# Antibody variants against a cupin type-2 domain-containing protein

Target, cupin type-2 domain-containing protein: MFGNVKNEAGLLFNKGNFKLVKKILKKDEEIAKHNHEDEEIIFTVLKGKMEMFLNETEKHVLVPGDILHFDGINFINGSALEDSEVSVTLIKK

Starting Fv (heavy chain H: and light chain L:, each numbered sequentially): VH: EVQLVQSGAEVKKPGSSVKVSCKASGYSFKNSVTHWVRQAPGQGLEWIGEINPAFDYTKYNQKFKDRATLTVDKSTSTAYMELSSLRSEDTAVYYCARWAVRGRKKRGGVWGQGTLVTVSS VL: DIQMTQSPSSVSASVGDRVTITCKASQSVGNFLAWYQQKPGKSPKLLIYKPLGRQSGVPSRFSDSGSGTDFTLTISSLQPEDFATYFCQQRRRSPYTFGGGTKVEIK

All structures and binding effects were predicted, and experiments might show otherwise.

## Round 1

H:Ser32→Asn, H:Val33→Ile and H:Arg107→Glu were combined. H:Ser32 and H:Val33 had grazed target Ala32, while H:Arg107 had formed a salt bridge with target Glu30. The variant was predicted to bind less avidly than the starting design and could not be placed reliably. Repulsion from Glu30 was a plausible cause, although no mutation was tested alone.

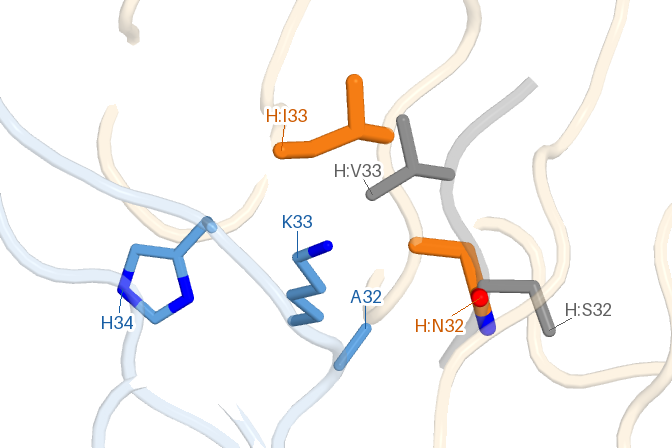
H:Val33→Ile and H:Ser32→Asn with target Ala32, Lys33 and His34 (old side chains gray, new orange, target residues blue). The close-ups each come from a single predicted structure, whose polar contacts are dashed; the text goes by what most predictions agree on, which may be fewer bonds.

## Round 2

H:Asn31→Asp altered a CDR-H1 residue lightly touching target Glu29, Glu30 and Ala32. The computed result was a probable loss in affinity. No dependable pose emerged, perhaps because the added carboxylate repelled these glutamates.

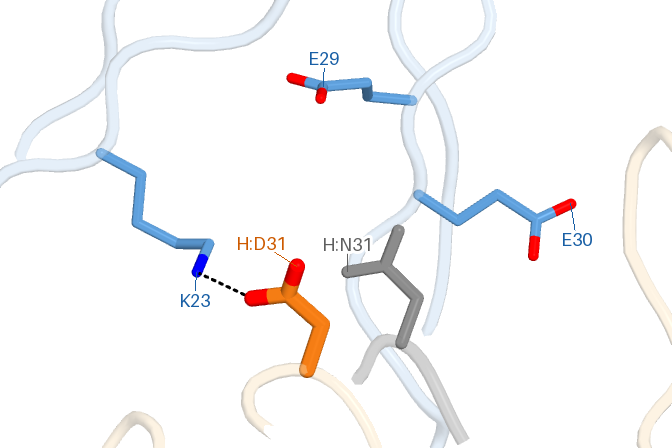
H:Asn31→Asp with target Lys23, Glu29 and Glu30.

## Round 3

L:Arg91→Met replaced a CDR-L3 residue in marginal contact with target Lys33 and Phe75. Predicted binding was essentially unchanged, and the starting design remained the current lead. Methionine made the same faint contacts.

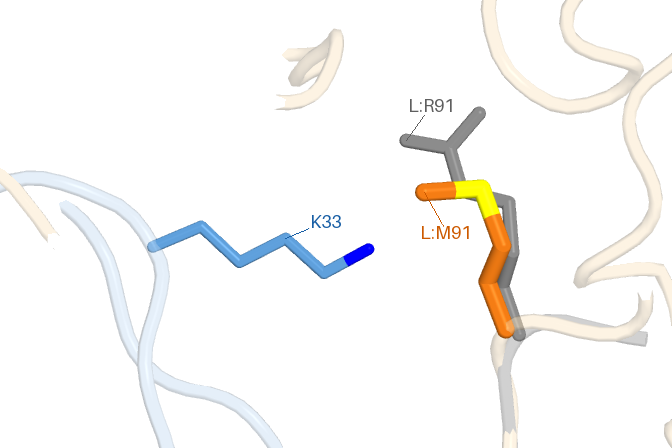
L:Arg91→Met with target Lys33.

## Round 4

H:Tyr57→Glu, H:Val101→Ser and L:Ser94→Pro were introduced together. The tyrosine had skimmed target Asn35 and His36, the valine had rested against target Lys33, and the serine had hydrogen-bonded to target Glu37. The variant was modelled as a better binder and became the current lead.

H:Glu57 formed a salt bridge with target Lys19 and a hydrogen bond to His36, despite lying near Glu39. H:Ser101 contacted target Lys33 and Asn77, and L:Pro94 exchanged hydrogen bonding to Glu37 for packing. Elsewhere, H:Ser28 and H:Arg98 engaged target Glu29 and Glu30, respectively, while H:Phe55 left target His34. The new polar contacts probably helped, but this round could not apportion credit.

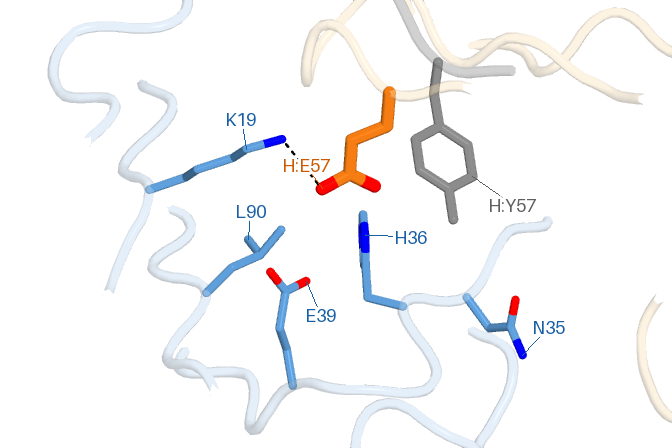
H:Tyr57→Glu with target Lys19, His36 and Glu39.

## Round 5

H:Phe55→Ile changed a CDR-H2 residue that lay against target Val21, His36, Val88 and Leu90, with a backbone hydrogen bond to Lys19. The variant was expected to bind far less avidly than the current lead. Isoleucine lost the valine contacts but kept the rest, suggesting that it was too short to cover this largely nonpolar patch.

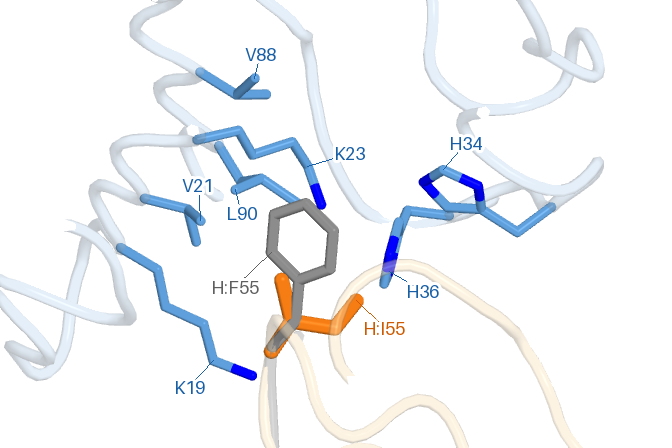
H:Phe55→Ile with target Val21, His36, Val88 and Leu90.

## Round 6

L:Arg92→Tyr replaced a CDR-L3 residue bordering target Ile73 and Phe75. A gain in affinity was predicted, and the mutation was retained. Tyrosine only brushed Phe75, but H:Lys59 gained a salt bridge with target Glu37, and the charge of L:Arg91 no longer lay close to target Lys33. The benefit may therefore have been indirect.

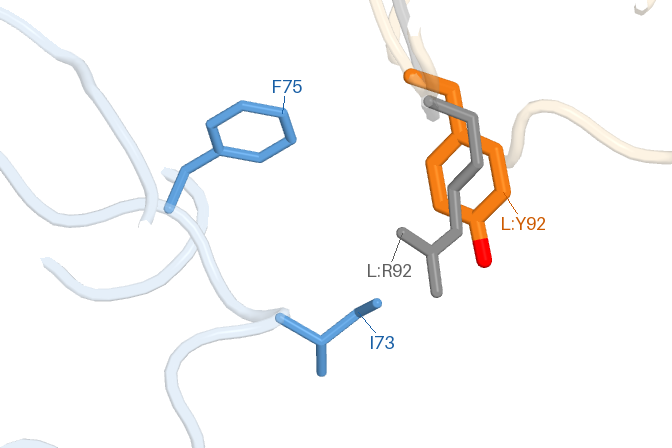
L:Arg92→Tyr with target Ile73 and Phe75.

## Round 7

This round combined H:Phe55→Pro, H:Glu57→Thr and H:Arg102→Phe. The phenylalanine had covered the target's nonpolar patch, the glutamate had paired with target Lys19, and the arginine had contacted target Phe53, Glu56 and Asn77. Modelled binding regressed sharply from the current lead, leaving no trustworthy pose. Losing both the ring at H:55 and the salt bridge could explain this, although individual effects were unresolved.

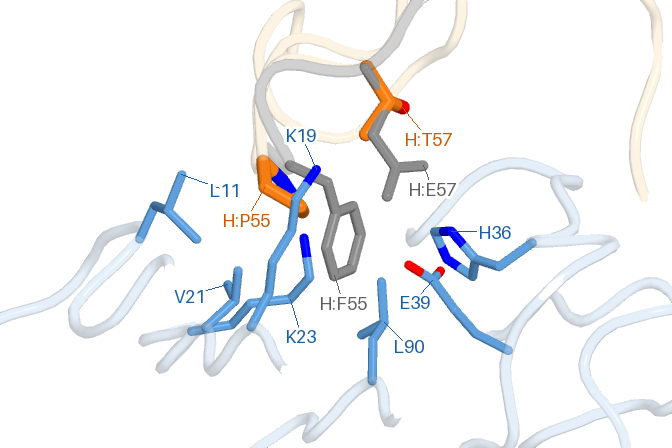
H:Phe55→Pro and H:Glu57→Thr superimposed on the earlier pose, with target Lys19, Val21, His36 and Leu90.

## Round 8

H:Gly103→Ser added a side chain where CDR-H3 just reached target Glu30. The mutation was predicted to be neutral and was not kept. Serine hydrogen-bonded to Glu30, possibly gaining little over the bonds both groups could make with water.

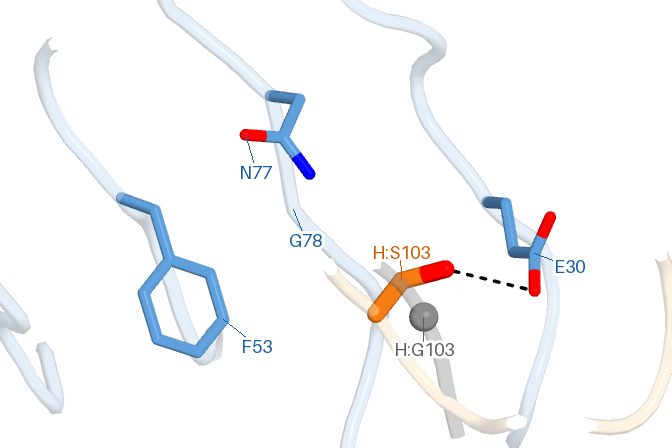
H:Gly103→Ser with target Glu30, Phe53 and Asn77.

## Round 9

H:Glu57→Tyr restored the starting residue where glutamate had bonded to target Lys19 and His36. The variant was predicted to bind less avidly than the current lead. Tyrosine leaned on His36 and hydrogen-bonded to the backbone of target Glu37, but the Lys19 salt bridge disappeared, as did that between H:Lys59 and Glu37. This supported a contribution from H:Glu57 in round 4, probably through charge pairing.

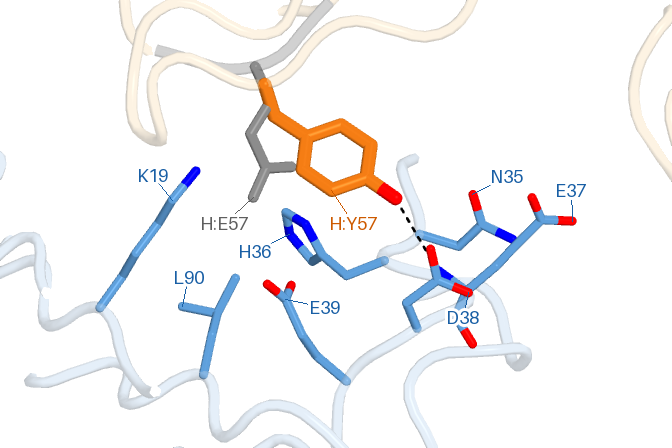
H:Glu57→Tyr with target Lys19, His36 and Glu37.

## Round 10

H:Ala54→Phe enlarged a CDR-H2 residue that scarcely contacted target Leu11, Val21 and Lys23. The calculations indicated a large loss in affinity. Phenylalanine engaged target Lys23 and Ile31, but H:Asn31, H:Phe55 and H:Asp56 lost their respective contacts with target Lys23, Lys19 and Leu11. The added bulk apparently rearranged its neighbours at a cost that new contacts did not repay.

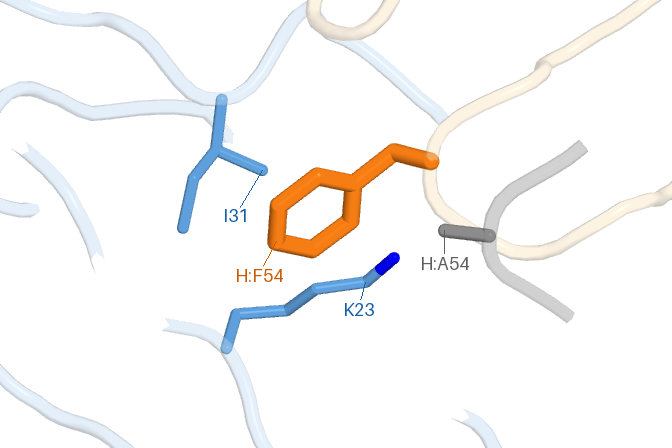
H:Ala54→Phe with target Lys23 and Ile31.

## Round 11

H:Ser28→Thr modified a CDR-H1 residue that touched and hydrogen-bonded to target Glu29. Predicted binding fell below that of the current lead. Threonine preserved both interactions, but H:Asn31 lost its hydrogen bond to Glu29, suggesting that the extra methyl group disturbed the local geometry.

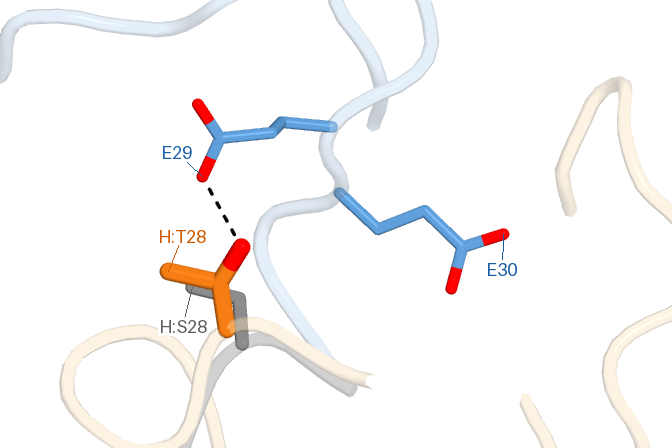
H:Ser28→Thr with target Glu29 and Glu30.

## Round 12

L:Arg91→Gln revisited the position at the fringe of target Lys33 and Phe75. The variant was computed to be a better binder and became the current lead. Its contacts were unchanged and did not explain the gain. Charge removal alone was also an incomplete explanation, since methionine had made no difference in the starting background.

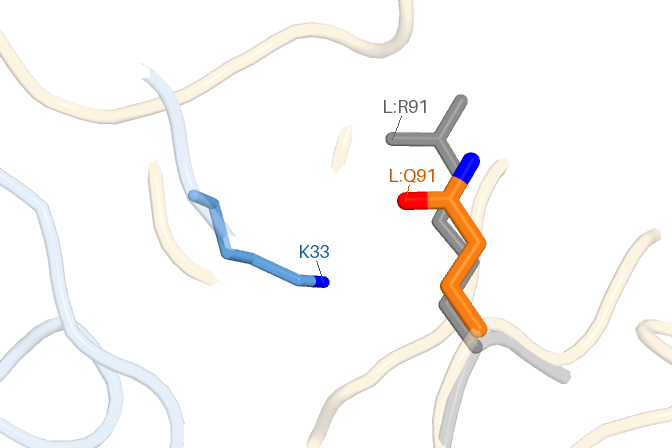
L:Arg91→Gln with target Lys33.

## Round 13

H:Phe55→Arg replaced the ring lying across target Val21, His36, Val88 and Leu90. The variant was expected to bind much less avidly than the current lead. Arginine lost these contacts and approached target Lys23; the pose shifted, and CDR-H1 lost hydrogen bonds to target Glu29 and Lys23. Lost nonpolar packing and charge repulsion probably both contributed.

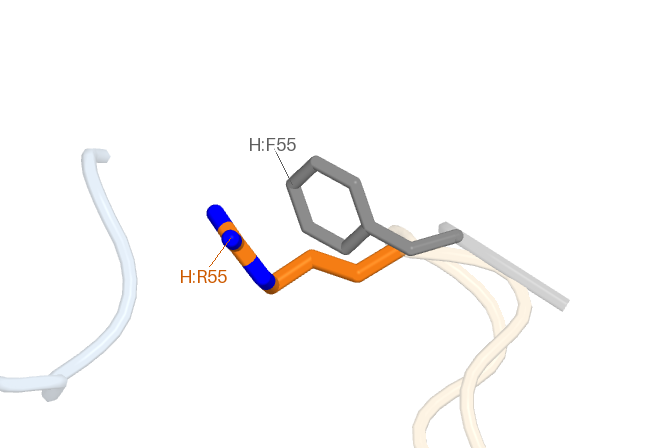
H:Phe55→Arg with the earlier binder superimposed on the new pose and no target residue near enough to draw.

## Round 14

H:Ser28→Lys, H:Arg102→Leu and L:Arg93→Val were combined. H:Ser28 had bonded to target Glu29, and L:Arg93 had rested on target Ile73. H:Arg102 had lain against target Phe53, with backbone hydrogen bonds to Glu56 and Asn77. A large drop in affinity was predicted.

H:Lys28 formed a salt bridge with Glu29, but H:Asn31 lost its bond there. H:Leu102 kept the backbone bonds while trading Phe53 packing for Glu56, and L:Val93 made no persistent contact. Any of these losses may have mattered.

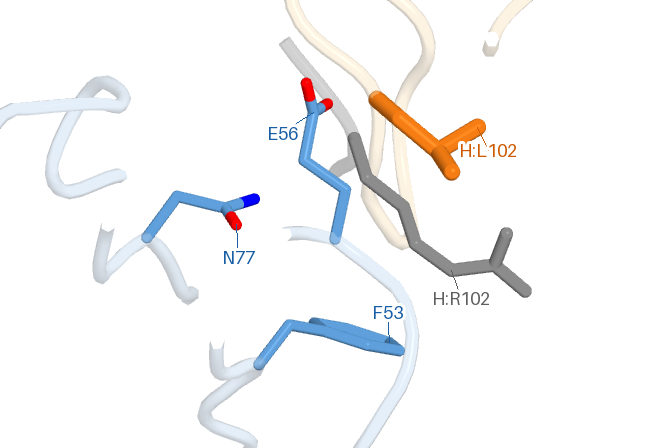
H:Arg102→Leu with target Phe53, Glu56 and Asn77.

## Round 15

H:Ala54→Phe was tested in the lead carrying L:Gln91, where alanine still grazed target Leu11, Val21 and Lys23. Modelled binding showed a large regression. The ring pressed against Val21 and Lys23, and H:Asn31 again lost its hydrogen bond to Lys23, consistent with crowding in both backgrounds.

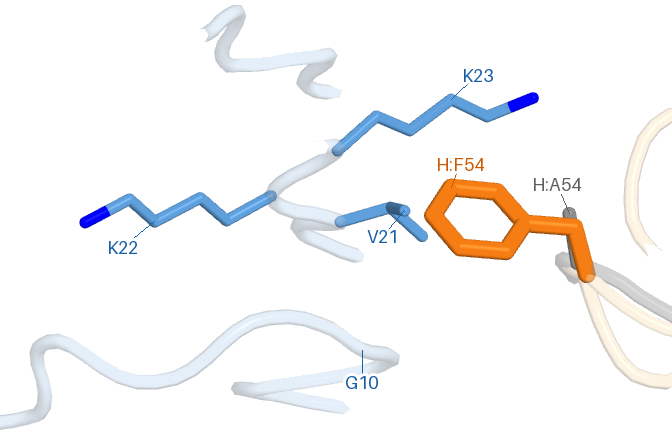
H:Ala54→Phe with target Val21, Lys22 and Lys23.

## Final design and target preferences

The best design came from round 12 and carried H:Tyr57→Glu, H:Val101→Ser, L:Arg91→Gln, L:Arg92→Tyr and L:Ser94→Pro. It was predicted to bind far better than the start, with a confidently modelled interface.

Final sequence: VH: EVQLVQSGAEVKKPGSSVKVSCKASGYSFKNSVTHWVRQAPGQGLEWIGEINPAFDETKYNQKFKDRATLTVDKSTSTAYMELSSLRSEDTAVYYCARWASRGRKKRGGVWGQGTLVTVSS VL: DIQMTQSPSSVSASVGDRVTITCKASQSVGNFLAWYQQKPGKSPKLLIYKPLGRQSGVPSRFSDSGSGTDFTLTISSLQPEDFATYFCQQQYRPPYTFGGGTKVEIK

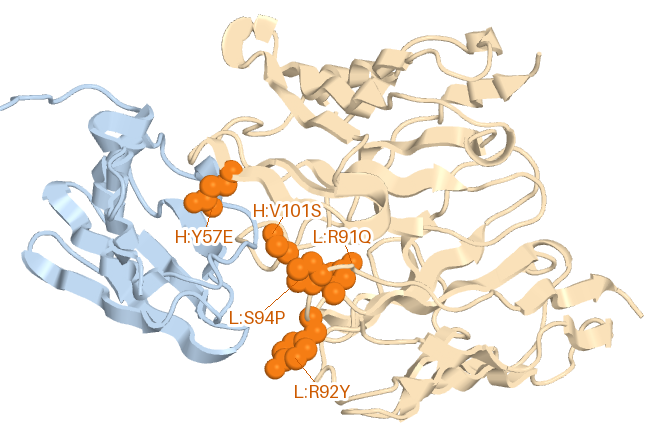
The final complex, with the target pale blue, the binder pale orange and side chains differing from the start as orange spheres.

The predictions favored a CDR-H2 with phenylalanine at H:55 over target Val21, Val88 and Leu90, glutamate at H:57 opposite target Lys19, and a small residue at H:54. Near target Glu29 and Glu30, they favored neutral hydrogen-bonding residues, H:Ser28 and H:Asn31, with H:Arg98 and H:Arg107 supplying countercharge. H:Arg102 and L:Arg93 provided packing on target Phe53 and Ile73, although none of these arginines was tested alone. At the periphery, L:Gln91 and L:Tyr92 were preferred to arginine.

The changes to avoid, by prediction, were a bulky ring at H:54, a smaller or positively charged side chain at H:55, acidic residues facing target Glu29 and Glu30, and mutations that disrupted the hydrogen bonds of H:Asn31.